Interviewer: The target is the bacterial cell division protein ZapB, with this sequence: MGFKDLVARLDDVLREHDKGKSLKRKELKRLQQELEKKQAKYRDQLKSGSSRETPAQTEVRLRVVEAQLAKLRDLMEEASL

The starting design is a 70-residue minibinder: MREEVREFLEALRRVARAISRSGDRTIRLDGVFLLGEFIEELLENFPGGLTEEELRALAREVDEILEMLS

Structure prediction before any mutation:
């Protein structure tokens, strides 16, 4: 549950990184919709100021979602779907 | 900044760098989501426990990961 566990799990991912898998188009669209809901939620939290977290924590969450959306959109555009 | 946070950020960077070398876009997409889940888990388990400096370093790391995996 602590930092040491997270680091060990990341090192495991490093060992397994060559095991690629492909996402299907339907899963990509569903994922996009879920991420857009998270993006809207975090933007509303920053705007309203009514979150249990500090604004700085919500901003980090928003950056992660925006990075995920940017990459997902690039992949979907490249596939011409 | 706490040593544990620094070690976590370094581990994120190591994984991102390894994934960026693959060149495969689906592996890079999986990488962005996987690393994002580690970051979300960190924030969920330590709400309000990271300092402003640590949060800024984490935000910079997110930006760098996006660049590496773009």
């Amino acid at each position: 549950m602590g930092f040491k566990d997270l680091v060990a799990r990341l090192d495991d991912v490093l060992r397994e990184h060559d095991k690629g898998k492909s996402l299907k188009r339907k899963e990509l669209k569903r994922l996009q919709q879920e991420l857009e809901k998270k993006q809207a939620k975090y933007r509303d939290q920053l705007k309203s100021g009514s979150s249990r977290e500090t604004p700085a924590q919500t901003e980090v969450r928003l950056r992660v979602v925006e990075a995920q959306l940017a990459k997902l959109r690039d992949l979907m555009e490249e596939a011409s779907l | 900044m706490r040593e544990e946070v620094r070690e976590f950020l370094e581990a994120l960077r190591r994984v991102a760098r390894a994934i960026s070398r693959s060149g495969d876009r689906t592996i890079r997409l999986d990488g962005v989501f996987l690393l994002g889940e580690f970051i979300e888990e960190l924030l969920e388990n330590f709400p309000g426990g990271l300092t402003e400096e640590e949060l800024r370093a984490l935000a910079r790391e997110v930006d760098e990961i996006l660049e590496m995996l773009s």

Where do they meet?

Designer: Along a mostly helical surface. The binder's first helix covers target F3, L6 and L10. Its second shares that hydrophobic patch, reaches target L31 and the stretch from V60 to L75, and forms salt bridges with target R9, K38, R61 and E78. Its third follows the target from A56 to K71. All these structures are predicted, and every change in binding is a model's assessment of them, with nothing measured.

Interviewer: With that design as the baseline, what comes of I to Y at position 39 and E to Y at position 40 in the binder?

Designer: The mutant is inferior by the score. In the baseline's second helix, I39 rests against target V64 and E40 pairs with target K38. The tyrosines add bulk and remove that negative charge. Either could matter, but the mutant cannot be placed reliably on the target.

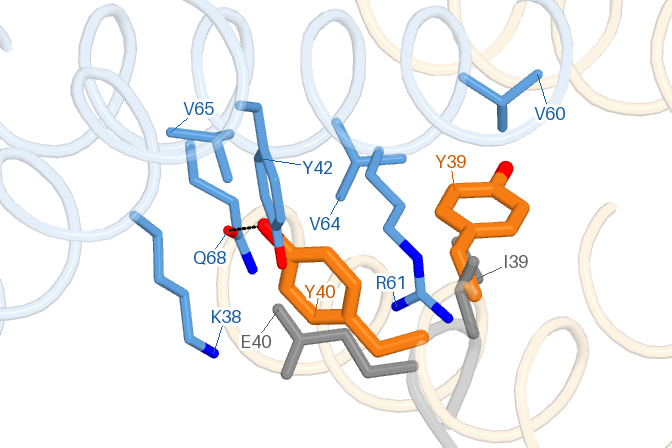
I to Y at position 39 and E to Y at position 40 near target K38 and V64, with old side chains gray, new ones orange and target residues blue. In every panel, a dashed line is a polar contact in that particular model; the text follows the consensus of the predictions, so the two can differ.

Interviewer: What about L to W at position 34 with F to D at position 38?

Designer: The score is essentially unchanged. On the second helix, L34 meets target V13, while F38 covers target L6, R9, L10 and V13. Replacing that ring with an acid looks costly, and without a dependable model of the complex, the tie goes unexplained.

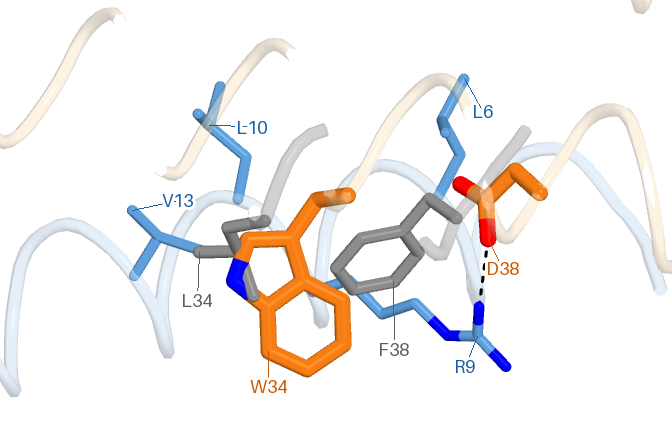
L to W at position 34 and F to D at position 38, beside target L6, R9, L10 and V13.

Interviewer: And A to Y at position 18 with V to Q at position 62?

Designer: That mutant is level with the baseline. In the first helix, A18 only grazes target L14 and H17, whereas tyrosine settles against L14. In the third, glutamine keeps valine's contact with target V64 and adds R63. The extra contact brings no predicted benefit, so the starting design stays.

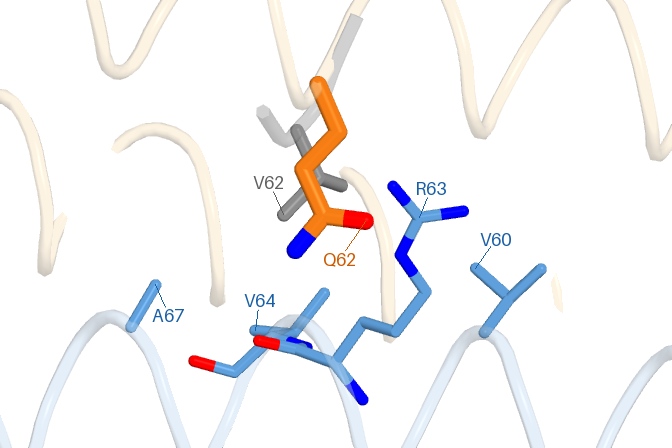
V to Q at position 62, with target R63 and V64.

Interviewer: How does L to K at position 66 fare?

Designer: It is far superior by the score and becomes the baseline. Both side chains lie against target A67 from the third helix. Lysine may suit this spot because its carbon chain preserves the contact while its charged tip can reach water. Elsewhere, binder V15 gains target L14, binder V32 gains target A67, and binder D30 hydrogen-bonds to the backbone of target K21, so the benefit may be partly indirect.

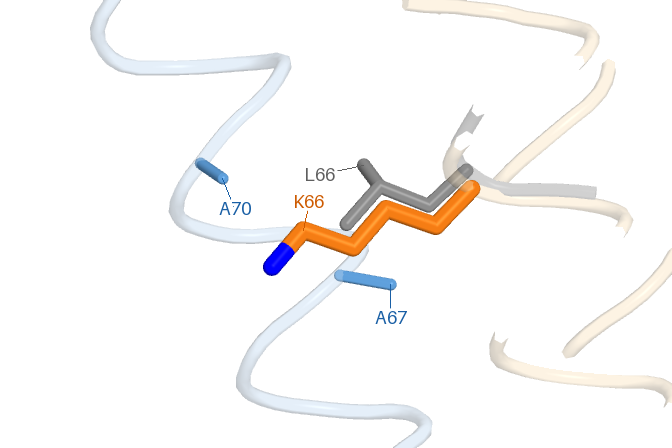
L to K at position 66, beside target A67 and A70.

Interviewer: What happens with A to L at position 11 and D to Y at position 63?

Designer: By the score, the pair is inferior. In the first helix, leucine keeps alanine's contact with target L10 but trades V7 for D11, and binder R14 loses its salt bridge to that aspartate. In the third, tyrosine only brushes target R63, formerly the charge partner of D63. Those lost pairings plausibly outweigh a new backbone hydrogen bond between binder A59 and target R63.

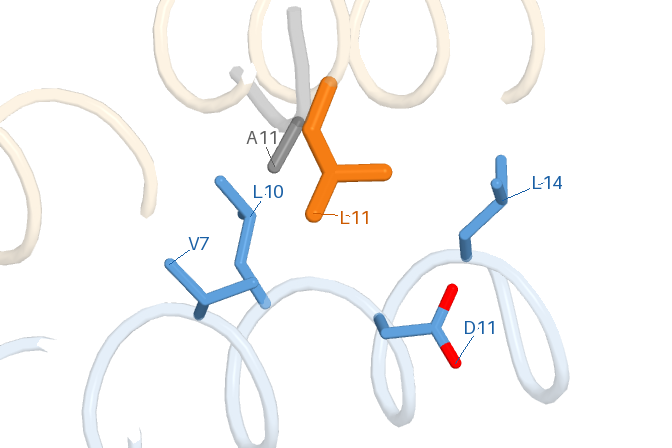
A to L at position 11, among target V7, L10 and D11.

Interviewer: Take F to Y at position 33 with L to W at position 43.

Designer: This one is far inferior by the score. Both sit on the second helix. Tyrosine retains target L31 and L35, and its contact with Q68 becomes a backbone hydrogen bond. Tryptophan keeps target R61 but leaves V60 for Q57. It may be too large for leucine's place, though the two effects cannot be separated.

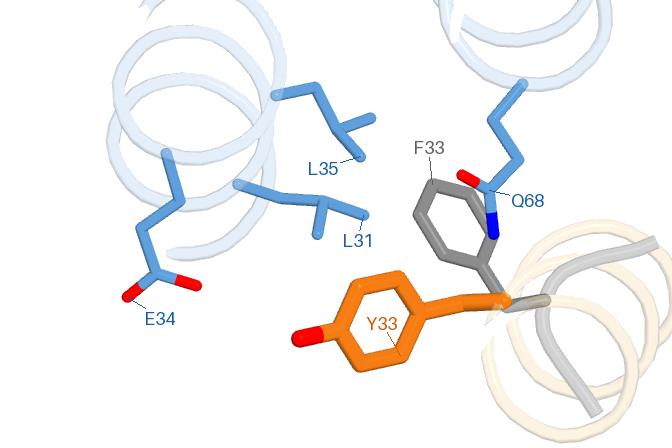
F to Y at position 33, near target L31, L35 and Q68.

Interviewer: What does K to G at position 66 do?

Designer: It makes the design inferior by the score. Glycine scarcely reaches target A67, and binder D30 loses its hydrogen bond. Having no side chain probably costs both packing and helix stability.

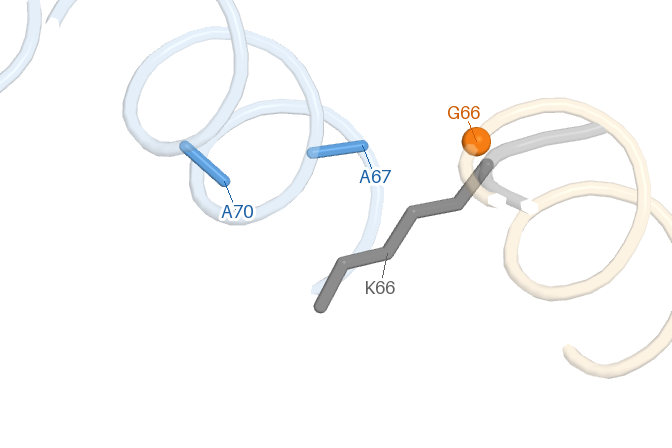
K to G at position 66, with target A67 and A70.

Interviewer: And L to Y at position 34?

Designer: The score hardly moves. Tyrosine keeps leucine's contact with target V13 and extends to H17, but binder V15 parts from target L14 and the hydrogen bond from binder D30 disappears. Gains and losses may cancel.

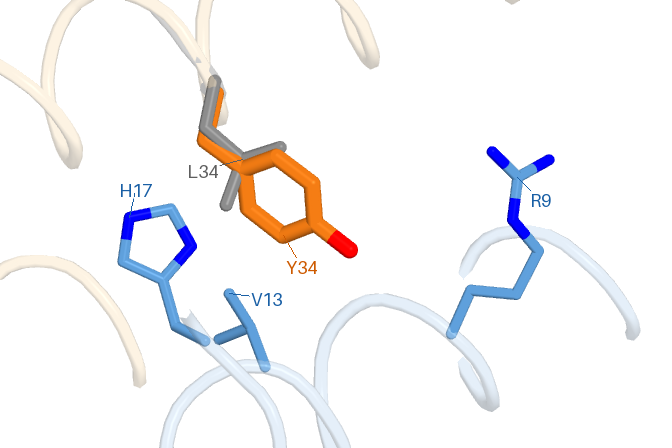
L to Y at position 34, beside target V13 and H17.

Interviewer: How about A to K at position 18 with K to M at position 66?

Designer: It roughly ties with the baseline, so neither is kept. Binder K18 lies against target L14 and H17, which alanine only skims, and methionine holds lysine's contact with target A67. Position 66 may need a long, flexible chain more than a charge, although K18 could be masking a loss.

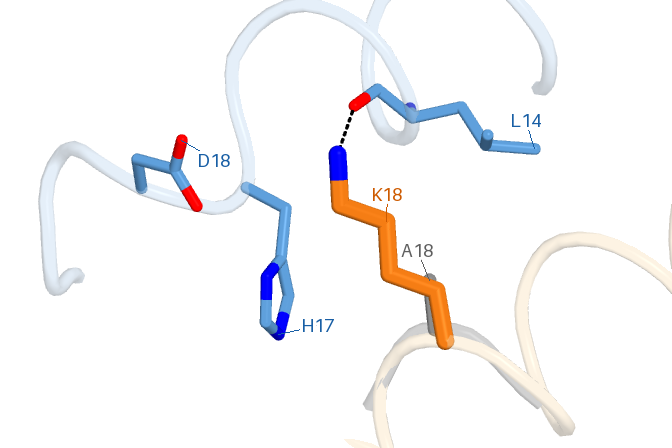
A to K at position 18, near target L14 and H17.

Interviewer: What follows from D to F at position 30?

Designer: No real change in the score. This second-helix residue exchanges its hydrogen bond to the target K21 backbone for hydrophobic contact with target V13 and L23. The binder also shifts, drawing its E4 and V5 away from target F3, which may offset the new packing.

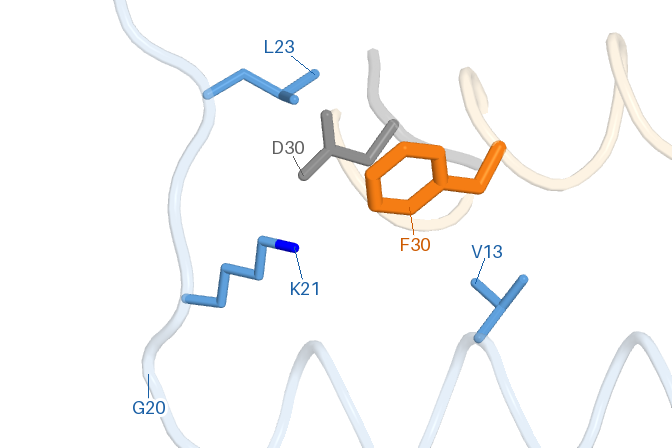
D to F at position 30, with target V13, K21 and L23.

Interviewer: Consider V to D at position 15 with L to M at position 35.

Designer: The mutant is comparable to the baseline by the score. In the first helix, aspartate keeps valine's contact with target L14 but loses L10. In the second, L35 is only just within reach of target L10, and methionine finds no lasting partner. Binder F8 and A11 also leave target L10, so the contacts do not explain the tolerance.

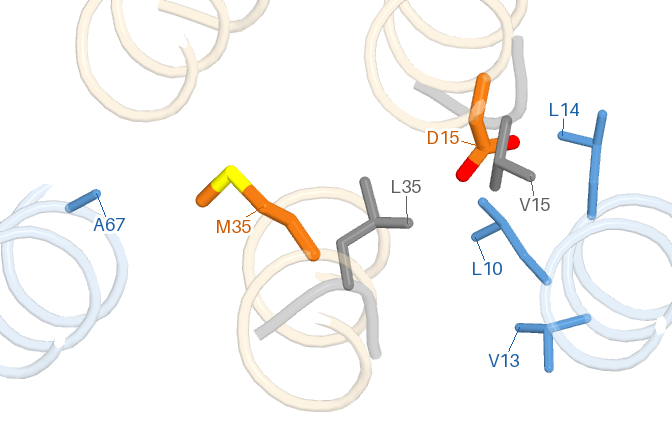
V to D at position 15 and L to M at position 35, with target L10 and L14.

Interviewer: And E to L at position 52?

Designer: That is inferior by the score. This third-helix glutamate has no consistent target contact, and leucine merely grazes target A56. Binder L55 loses target V60, which suggests an indirect cost.

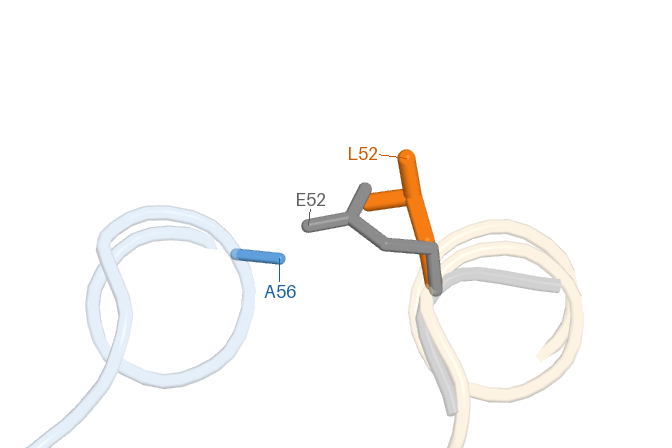
E to L at position 52, near target A56.

Interviewer: What if L to Y at position 12 accompanies D to F at position 30?

Designer: Together they are far inferior by the score. Binder F30 again meets target V13 and L23, but the first-helix tyrosine loses leucine's contact with target L10, and binder F8 and A11 lose that partner too. Since F30 alone is neutral, suspicion falls on Y12 or the combination, perhaps because the larger ring unseats the helix.

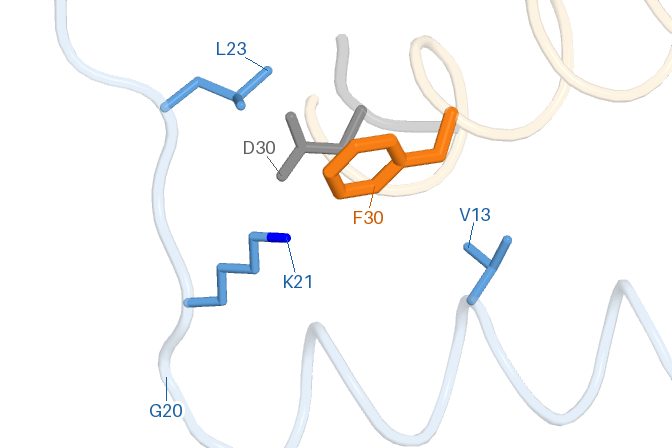
D to F at position 30, among target V13, G20, K21 and L23.

Interviewer: How do F to R at position 33 and G to E at position 49 compare?

Designer: The mutant is superior by the score, and both join K66 in the baseline. Arginine keeps target L31 but gives up L35 and Q68, and sits near the like charge of target K21. In the binder's loop, glutamate reaches target F3, where glycine has no stable contact. Binder S22 also gains a hydrogen bond to target H17. The added reach may help, but neither substitution can take the credit alone.

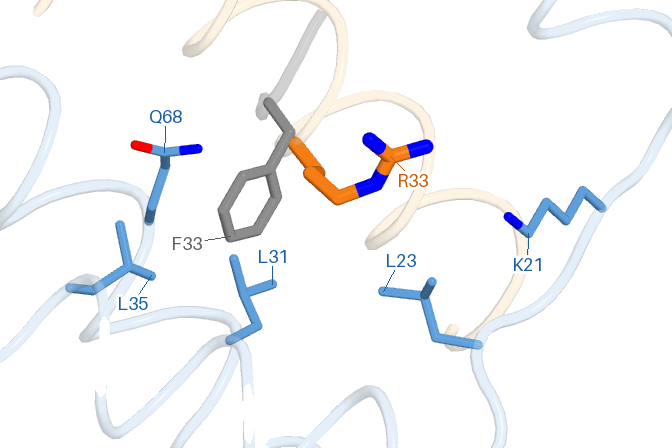
F to R at position 33, with target K21, L31, L35 and Q68.

Interviewer: What about E to D at position 44 with L to F at position 69?

Designer: By the score this is superior, and it becomes the baseline. On the second helix, the shorter aspartate preserves the salt bridge to target R61 without glutamate's closeness to target E53, possibly easing repulsion. At the end of the third, phenylalanine keeps leucine's backbone hydrogen bond with target K71. Their separate contributions are unclear.

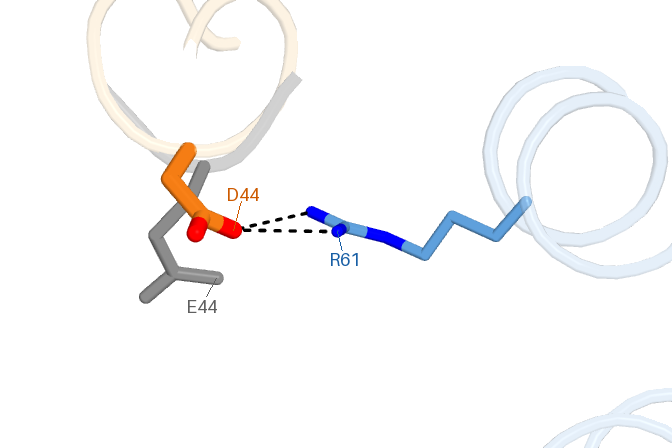
E to D at position 44, beside target R61.

Interviewer: And L to R at position 43?

Designer: Far inferior by the score. Leucine nestles against target V60 and R61, while the mutant has no trustworthy predicted placement. Arginine would bring positive charge beside target R61. Together with the tryptophan mutant, this suggests a preference for a moderately sized hydrophobic side chain.

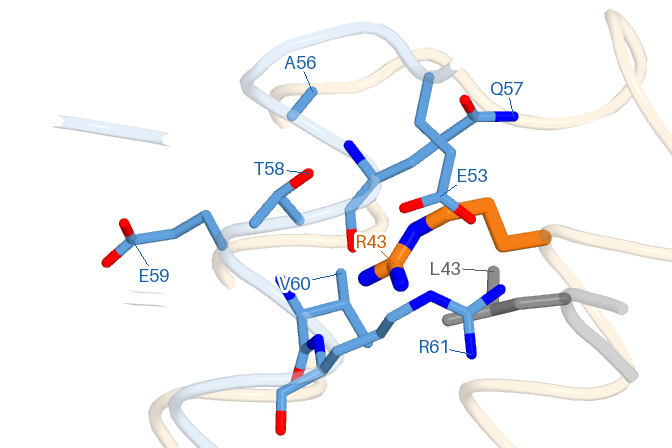
L to R at position 43, laid onto the earlier design's pose near target V60 and R61.

Interviewer: What is the effect of E to D at position 49?

Designer: The mutant is inferior by a wide margin in the score. In the current baseline, E49 leans on target M1, while aspartate makes no sustained contact. The charge is the same, so the likely difference is reach, or the shape the loop adopts.

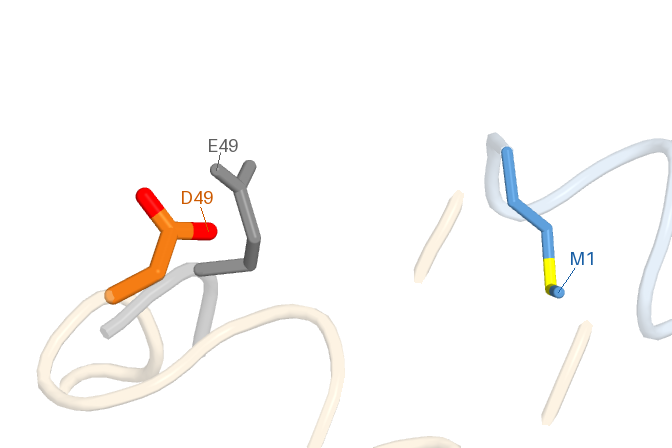
E to D at position 49, with target M1.

Interviewer: How about R to S at position 2 with F to L at position 69?

Designer: The score marks it as inferior. Near the binder's N-terminus, serine loses arginine's glancing contact with target F3. Leucine retains the backbone hydrogen bond with target K71. The first helix also changes partners, with binder F8 leaving target F3 and V7. That may be the cost, but either substitution could be responsible.

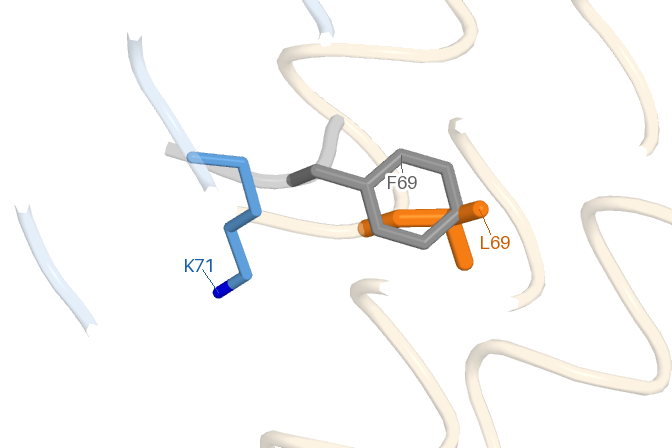
F to L at position 69, beside target K71.

Interviewer: And T to S at position 26 with K to W at position 66?

Designer: That pair is far inferior by the score. On the second helix, serine meets target S22 instead of threonine's partner, target L75. Tryptophan spreads beyond target A67 to Q68 and K71, while binder F8 loses target F3 and V7, and binder S22 loses its bond to target H17. Either substitution may disturb the wider fit.

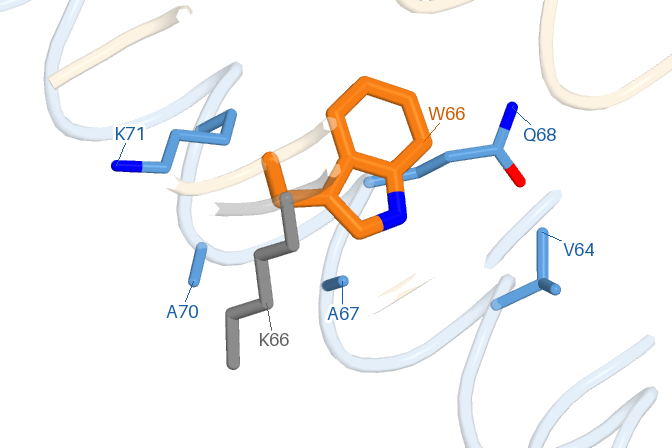
K to W at position 66, near target A67, Q68 and K71.

Interviewer: Which design is best overall?

Designer: The one carrying F to R at position 33, E to D at position 44, G to E at position 49, L to K at position 66 and L to F at position 69. It is far superior to the start by the score, and its interface is predicted with confidence. Its sequence is: MREEVREFLEALRRVARAISRSGDRTIRLDGVRLLGEFIEELLDNFPGELTEEELRALAREVDEIKEMFS

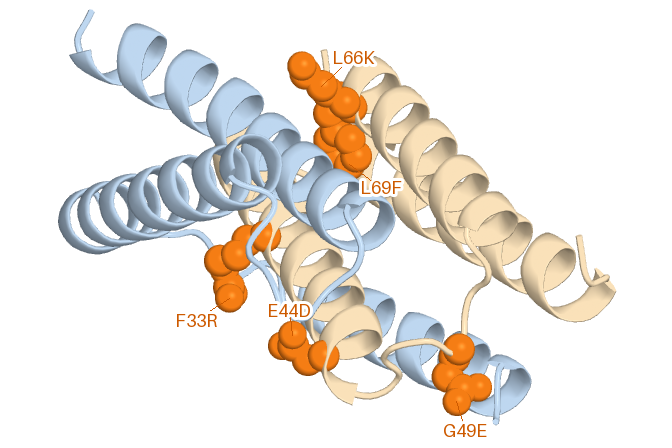
The whole final complex, with the target pale blue, the binder pale orange and side chains that differ from the start as orange spheres.

Interviewer: So what does this target want from a binder?

Designer: The predictions favor hydrophobic cover on two surfaces. Binder F8, L12, F38 and L42 cover the patch around target L6 and L10, though a mutant lacking F38 holds level. Binder L29, I39, L43, L55, L58 and V62 line the target helix from A56 to L75. Around them sit complementary charges: binder E40, E41, D44 and D63 face target K38, R9, R61 and R63, and binder R25 faces target E78.

Single substitutions give the clearest preferences in the binder: flexible lysine over leucine or glycine at 66, glutamate over aspartate at 49, leucine over arginine at 43, and glutamate over leucine at 52. Binder R33, D44 and F69 are supported only through paired substitutions.

With the same caution about pairs, the predictions discourage large aromatics at binder positions 12, 39, 43 and 66, and tyrosine in place of the acids at 40 and 63. They favor side chains that fit while preserving the rest of the interface, since added local contact often leaves predicted binding no stronger.